Side-chain swaps in an antibody Fv modelled against an Rhs protein

The target was type IV secretion protein Rhs from Enterobacteriaceae, possibly a single domain of it. The site lay mostly on strands rich in aromatic and aliphatic side chains, together with adjoining loops and an acidic turn. Structures and binding effects alike were computed rather than measured, and may be mistaken.

Target sequence: MTMHREPGGERYYYTWAWFEGPDDAAWRVTGHHTDSGEQYRLDWNLAERSLCVTDSLGRTRCHWWDAQGLVTAYRDEAGQMTTFPLER

Starting Fv: VH: QVQLQQPGAELVRPGASVKLSCKASGYTFTSSNMNWFKQRPDQGLEWIGRIYPKSDATHYNQKFKDKAILTVDRSSSTAYMQLSSLTSEDSAVYYCTRSVPDPERGIDNIYWGQGTSVTVSS VL: DVVMTQTPLSLPVSLGDQASISCRSSQTDLLKPLVGELHWYLQKPGQSPKLLIYKTSNLESGVPDRFSGSGSGTDFTLKISRVEAEDLGVYFCSQSILYRTTFGGGTKLEIK

Co-folded model of the target and the binder:
């Protein structure tokens, strides 16, 4: 677990795990919480090239990317999808 | 101890190709990505791309997609970068790097090769 | 992609001075969960870059405690409390997004 401090003094805490997928192997954040009690779970699905972040209220937002690592889509907590032009 | 061995220098002619090697030792070659960087004198580091030796999956900086080809030879624990259609703009030091997991700190330790100085001269 | 912008590009100092180097990441809130932690490297002439500070504020083994790192979100700072001759060189900040690693343009710490 690691910690970062934002301007204004609030601490942010992270949980990490090592992931091996078809495109790379890397340390990735799996959990995040703050001194104020905000909590987030990060669910990586490397086979589907997706990440979903769930907050303490059960609201979820998701990201998708292509085989080149470029983000292609995002779904917000209301279920609204946004697609992106390819980023560099 | 982890080592990434690169030849010190390569002298090549404009228009030719060169294949730079990066021989890894001291770790399981397929357990981590191999990244490549370009550094011209008095300039920053440019990421060229990476290859995952376990699957041969590659990912390139768009600037280099028509310049560089990354491959590995798992039997010799060696990564390669082929640079094609060389010009004076390709004269630079080229580094390979690899990541080593450090579960206690929750990070990747990144190890650098010593770099290969490529000189393209007419 | 994430662009790392460093300021200043050149930082002339006298030995014993304090030094402060800034790095700004172009990451957005949408990309934040996909962006790795920020690290600092020092490159001395003729050498490859060497890790100095990892995960914003953690000193690599063997790095003197006159170095410190701070920041969050998009704004990060490296500080040296008393510059010594061995600290001279080019400092780079670095972040990754998914499969790509980027470096800032560098800050050259040099004697004025």
């Amino acid at each position: 677990m690691t910690m970062h401090r934002e301007p204004g003094g609030e601490r942010y805490y992270y949980t990490w795990a090592w992931f091996e997928g078809p495109d790379d192997a890397a340390w990735r954040v799996t959990g995040h919480h703050t001194d104020s009690g905000e909590q987030y779970r990060l669910d990586w699905n490397l086979a589907e090239r997706s990440l979903c972040v769930t907050d303490s209220l059960g609201r979820t937002r998701c990201h998708w990317w292509d085989a080149q690592g470029l983000v292609t889509a995002y779904r917000d907590e209301a279920g609204q999808m946004t697609t992106f032009p390819l980023e560099r | 101890q982890v080592q990434l061995q690169q030849p010190g220098a390569e002298l090549v002619r404009p228009g030719a190709s060169v294949k730079l090697s990066c021989k890894a030792s001291g770790y399981t070659f397929t357990s981590s990505n191999m990244n490549w960087f370009k550094q011209r004198p008095d300039q920053g580091l440019e990421w060229i791309g990476r290859i995952y030796p376990k699957s041969d999956a590659t990912h390139y900086n768009q600037k280099f997609k028509d310049k560089a080809i990354l491959t590995v030879d798992r039997s010799s624990s060696t990564a390669y970068m082929q640079l094609s259609s060389l010009t004076s703009e390709d004269s630079a030091v080229y580094y390979c790097t690899r990541s080593v997991p450090d579960p206690e700190r929750g990070i990747d330790n990144i190890y650098w090769g010593q770099g290969t100085s490529v000189t393209v001269s007419s | 992609d994430v662009v790392m912008t460093q300021t200043p590009l050149s930082l002339p100092v006298s030995l014993g001075d304090q030094a402060s180097i800034s790095c700004r990441s172009s990451q957005t809130d949408l990309l934040k969960p996909l962006v790795g932690e920020l690290h600092w490297y020092l490159q001395k002439p003729g050498q490859s870059p060497k890790l100095l500070i990892y995960k914003t504020s953690n000193l690599e083994s063997g790095v003197p405690d006159r170095f410190s790192g701070s920041g969050s979100g998009t704004d990060f700072t490296l500080k040296i409390s008393r510059v010594e001759a061995e600290d001279l060189g080019v400092y780079f900040c670095s972040q990754s997004i998914l499969y790509r690693t980027t470096f800032g343009g560098g800050t050259k710490l040099e004697i004025k």

Binder residues are labelled HC (heavy chain) or LC (light chain) and numbered sequentially along each chain, not by an antibody scheme. Unlabelled residues belong to the target.

In the starting model, HC CDR-H2 met the stretch from Glu20 to Ala25, while CDR-H3 rested on Trp18 and Trp27. LC CDR-L1 covered a largely hydrophobic patch including Leu51, Val53, His63 and Trp65, and CDR-L3 reached from Asp23 to Gly69. This design served as the current lead until a variant outranked it.

Round 1 combined HC Tyr52Leu, LC Leu34Lys and LC Tyr99Phe, and came out behind in the prediction. The variant could not be placed reliably on the target. HC Tyr52 had covered Asp23 to Ala25, LC Leu34 had nestled against Leu51, His63 and Trp65, and LC Tyr99 had hydrogen-bonded to Asp23 and Trp65. Losing a ring, putting charge into a nonpolar patch or removing a hydroxyl could each have been responsible.

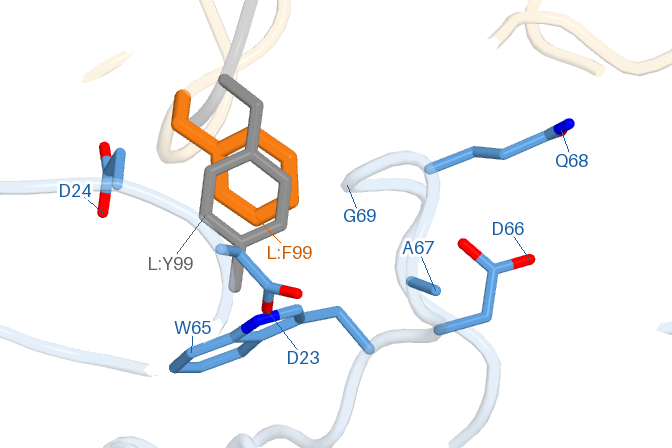
LC Tyr99Phe near Asp23, Asp24 and Trp65, with the old side chain gray, the new one orange and target residues blue. In every panel, a dashed line is a polar contact in that particular model; only those that persist from model to model count as bonds in the text.

Round 2 paired HC Gly106Tyr with LC Ile97Leu and ranked lower. HC Gly106, in CDR-H3, had only grazed Trp16 and Trp27, and LC Ile97, in CDR-L3, had no lasting contact. With no dependable model of the new complex, the contacts offered no explanation.

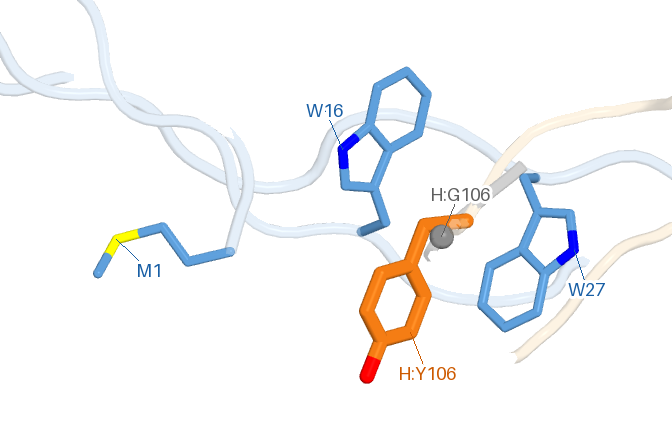
HC Gly106Tyr with Met1, Trp16 and Trp27.

In round 3, HC Asn33Asp and LC Pro33Leu together gave a poorer predicted binder. Its placement was uncertain. HC Asn33, in CDR-H1, had sat at the edge of Asp23, Asp24 and Ala25, an unpromising place for another acid. LC Pro33 had lain against Val53 and His63, and leucine may have loosened its loop, but the two effects could not be separated.

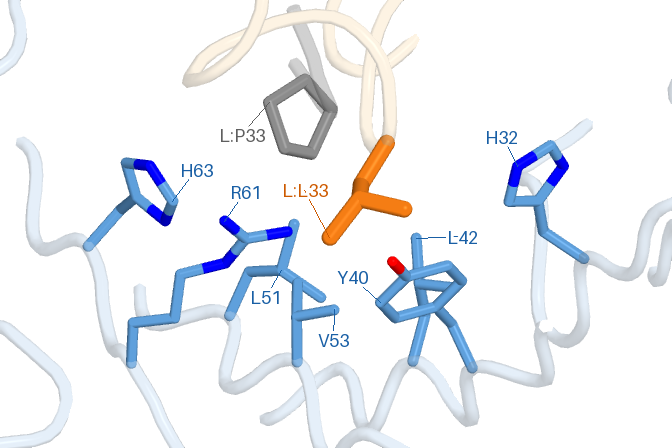
LC Pro33Leu, overlaid on the earlier pose, near Leu51, Val53 and His63.

Round 4 tested HC Tyr52Lys alone, which the calculation disfavored. No trustworthy binding geometry emerged. Although lysine might seem a natural partner for Asp23 and Asp24, the tyrosine had laid a broad ring across those residues and Ala25. That shape probably mattered more than a complementary charge on a flexible chain.

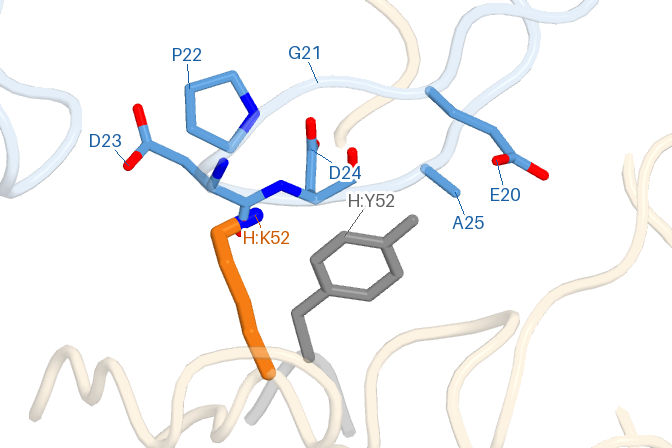
HC Tyr52Lys, overlaid on the earlier pose, beside Glu20 to Ala25.

The single swap of round 5, HC Asn33Asp, was predicted to weaken binding. The complex again lacked a reliable model. Because asparagine and aspartate are almost the same size, the likely cause was the added negative charge near Asp23 and Asp24.

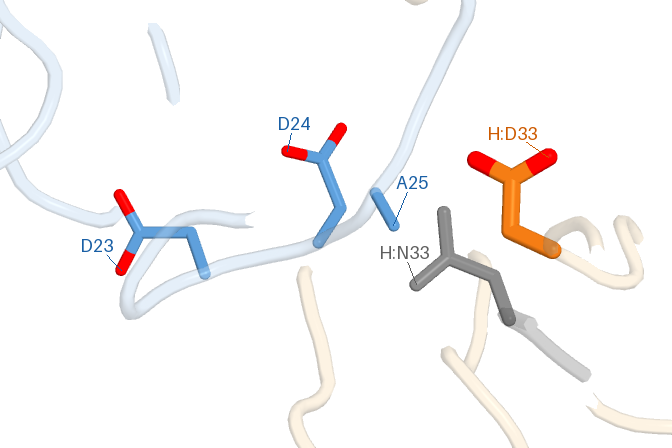
HC Asn33Asp with Asp23, Asp24 and Ala25.

Round 6 introduced HC Pro101Arg and ranked lower. The proline had pressed against Trp18 and Trp27, whereas the arginine variant found no convincing position. Arginine can stack on tryptophan, but here a compact ring that also restrained CDR-H3 may have fitted better.

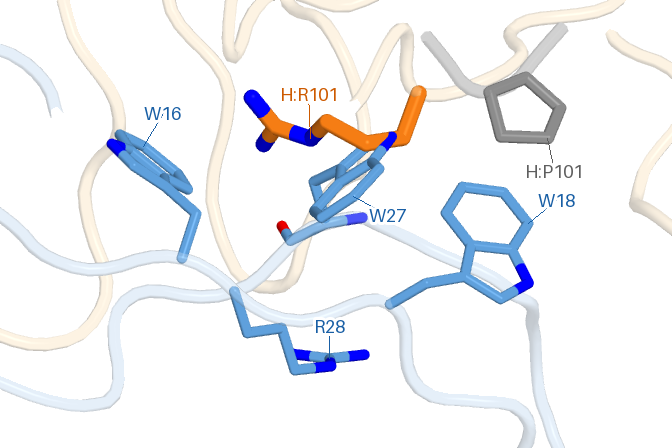
HC Pro101Arg, overlaid on the earlier pose, among Trp16, Trp18, Trp27 and Arg28.

With HC Pro103Glu, round 7 came out far ahead in the prediction and became the current lead. The glutamate lay against Trp27, as the proline had, and HC Gln62 in the framework gained a hydrogen bond to the backbone of Arg88. These modest changes did not account for so large a gain. Possibly CDR-H3 settled better without this proline, while the methylene groups of glutamate preserved contact with the ring.

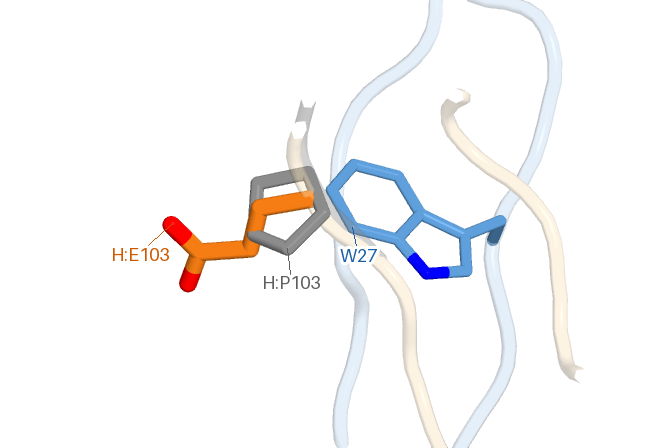
HC Pro103Glu beside Trp27.

Round 8 made the swap LC Asp29Glu and ranked below the current lead. Neither acid at this CDR-L1 position engaged the target consistently. Elsewhere, HC Gln62 no longer rested against Arg88, nor LC Arg100 against Leu70, suggesting an indirect cost from the longer side chain.

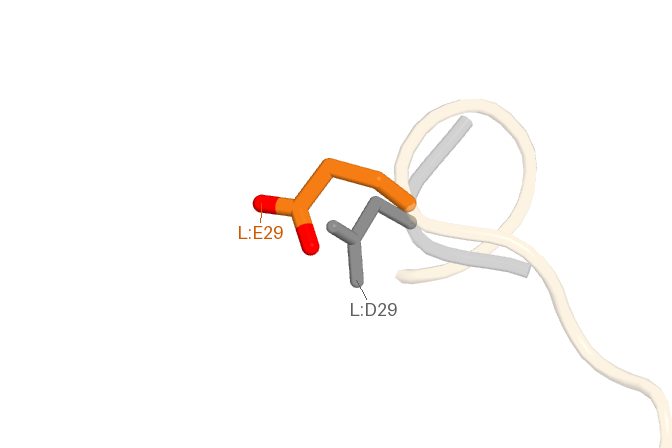
LC Asp29Glu, with no target residue close enough to draw.

Round 9 brought together HC Tyr52Pro, HC Ile107Tyr and LC Thr56Gly, and was disfavored by the calculation. HC Tyr52 had spanned Pro22 to Ala25, but proline held no contact. HC Ile107 had made a backbone hydrogen bond to Trp27, whereas tyrosine merely brushed Trp16. LC position 56, in CDR-L2, stayed out of contact.

The Fv also shifted, gaining hydrogen bonds from HC Ser31 to Trp27 and HC His59 to Asp23. It lost the salt bridge from HC Lys54 to Glu20 and the hydrogen bond from HC Ser55 to Pro22. A loosened CDR-H2 was a plausible cause, though no swap was isolated.

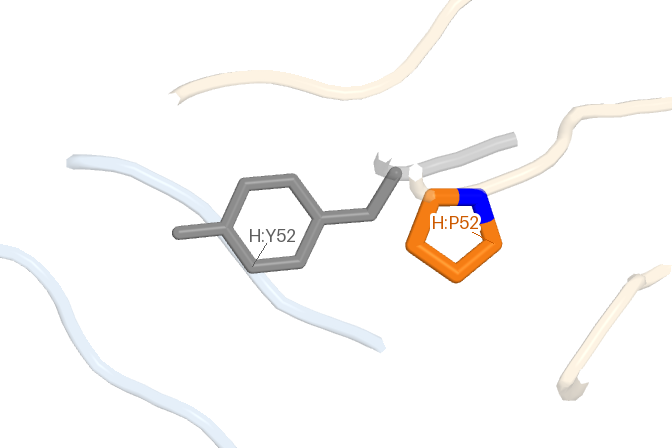
HC Tyr52Pro, with the old binder overlaid on the new pose and no target residue close enough to draw.

In round 10, HC Tyr52Met with HC Ile107Ala made a much poorer predicted binder. It could not be positioned with confidence. Methionine lacks the flat ring that had covered the acidic turn, and alanine, though still capable of a backbone bond to Trp27, may have given CDR-H3 less support. Every variant lacking HC Tyr52 had so far fallen behind.

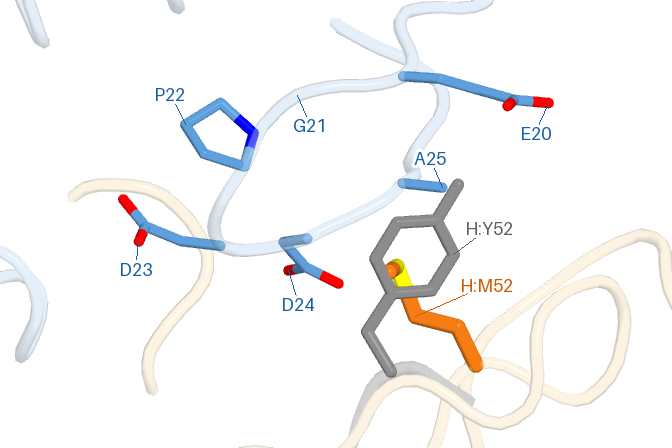
HC Tyr52Met beside Glu20 to Ala25.

Round 11 combined HC Asn33Asp, HC Gly106Phe and LC Tyr99Phe, and ranked far lower. HC Asn33 had touched Asp24 and hydrogen-bonded to the backbone of Ala25. The aspartate instead put like charge beside Asp24, and the salt bridge from HC Arg50 to Asp24 disappeared. LC Phe99 kept much of the tyrosine's footprint but lost its hydrogen bonds to Asp23 and Trp65. HC Phe106 lay against Trp16 and Trp27, which glycine had scarcely reached, but any benefit was apparently outweighed by the polar losses.

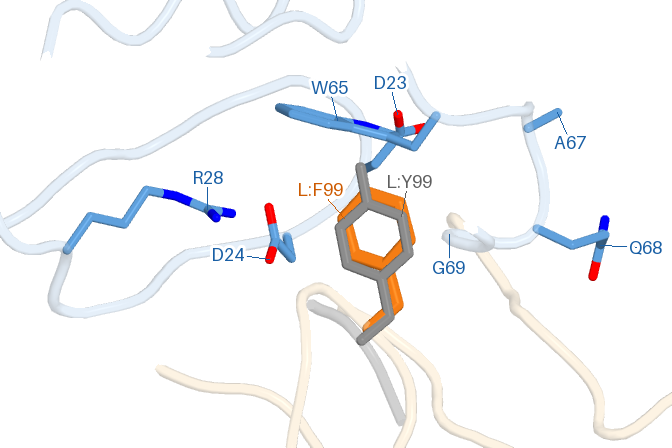
LC Tyr99Phe near Asp23, Asp24, Trp65 and Gln68.

Round 12 joined HC Gly106Tyr, LC Asp29Glu and LC Ile97Leu, and was favored by the calculation, so all three swaps entered the current lead. The tyrosine settled against Trp27, while HC Ile107 lost its backbone bond to that residue. Neither LC position held a contact before or after. The added ring was the most direct explanation, but this round did not isolate it. All three swaps had appeared in losing variants, so their value seemed to depend on context, perhaps including HC Glu103.

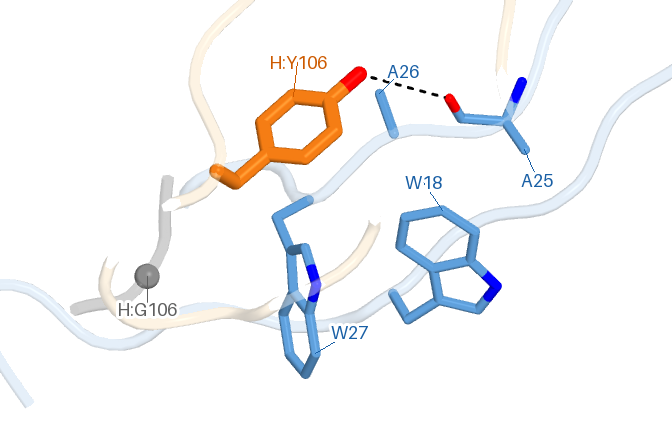
HC Gly106Tyr, with the old binder overlaid on the new pose, near Trp18, Ala26 and Trp27.

The swaps of round 13, HC Ile107Val and HC Ile110Phe, were predicted to strengthen binding, and both were carried into the current lead. Neither CDR-H3 position had a persistent target contact with its old or new side chain. LC Leu30 gained a backbone hydrogen bond to His63, one also seen in the starting model. Better packing within the Fv was conceivable, but the contacts left the gain largely unexplained.

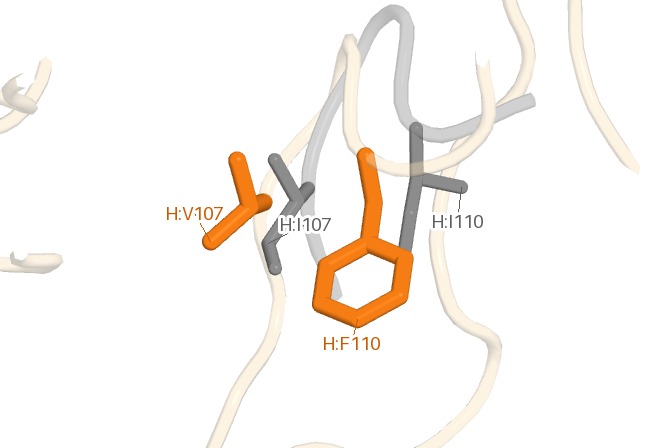
HC Ile107Val and HC Ile110Phe, with no target residue close enough to draw.

Round 14 applied HC Tyr106Phe and LC Tyr99Val and came out far behind in the prediction. HC Phe106 remained on Trp27, exchanging Ala26 for Thr2 and Trp16. LC Val99 touched only Gly69, giving up the tyrosine's contacts with Asp23, Asp24, Trp65 and Gln68, hydrogen bonds included. LC Pro33 and LC Leu34 also left His63, and HC Pro101 lost its backbone bond to Trp27. Shrinking LC Tyr99 looked the more damaging change, although neither was tested alone.

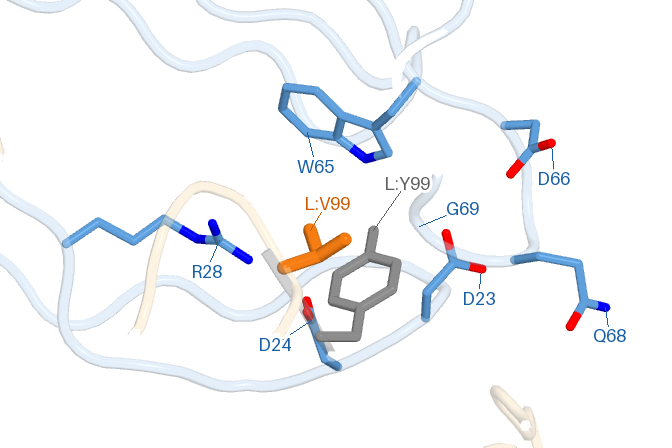
LC Tyr99Val near Asp23, Asp24, Trp65 and Gly69.

Round 15 returned to HC Asn33Asp by itself, and it ranked far lower than the current lead. The asparagine had rested against Asp24, and with aspartate no reliable complex was obtained. Repulsion by the acidic turn fitted all the variants carrying this swap.

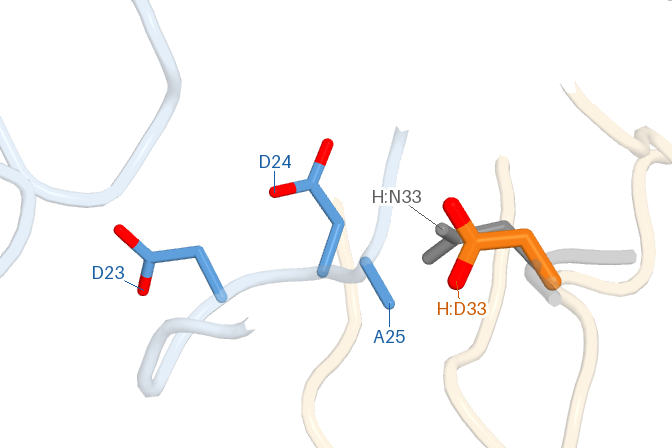
HC Asn33Asp, overlaid on the earlier pose, with Asp23, Asp24 and Ala25.

In round 16, the reversion HC Tyr106Gly was predicted to weaken binding. The tyrosine had lain against Ala26 and Trp27, and glycine kept neither contact. This single swap showed that the side chain contributed in the model, probably by covering the tryptophan surface.

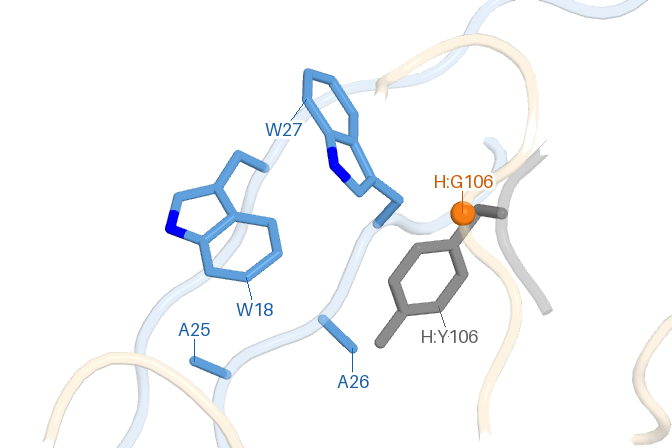
HC Tyr106Gly near Trp18, Ala25, Ala26 and Trp27.

The best design overall was that of round 13, carrying HC Pro103Glu, Gly106Tyr, Ile107Val and Ile110Phe, with LC Asp29Glu and Ile97Leu. It ranked far above the start, and its interface was predicted with moderate confidence.

Final Fv: VH: QVQLQQPGAELVRPGASVKLSCKASGYTFTSSNMNWFKQRPDQGLEWIGRIYPKSDATHYNQKFKDKAILTVDRSSSTAYMQLSSLTSEDSAVYYCTRSVPDEERYVDNFYWGQGTSVTVSS VL: DVVMTQTPLSLPVSLGDQASISCRSSQTELLKPLVGELHWYLQKPGQSPKLLIYKTSNLESGVPDRFSGSGSGTDFTLKISRVEAEDLGVYFCSQSLLYRTTFGGGTKLEIK

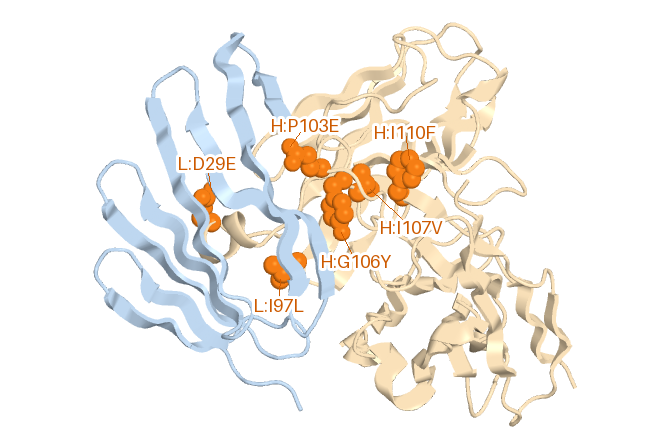
The whole final complex, with the target pale blue, the binder pale orange and side chains that differ from the start shown as orange spheres.

At the acidic turn, the predictions favored a broad ring at HC Tyr52 and a neutral amide at HC Asn33, alongside the salt bridges from HC Arg50 to Asp24 and HC Lys54 to Glu20. Around Trp27 they favored proline at HC 101, glutamate at HC 103 and, in the later designs, tyrosine at HC 106. LC Tyr99 appeared to need both ring and hydroxyl to link Asp23 with Trp65, though it was only changed alongside other residues. Nonpolar LC Leu30, Leu31, Pro33, Leu34 and Leu98 covered the hydrophobic strands in the final model.

The calculations argued most clearly against aspartate at HC 33, lysine at HC 52, arginine at HC 101 and a return to glycine at HC 106. More tentatively, they discouraged other replacements of HC Tyr52 or LC Tyr99, and charge within the hydrophobic patch.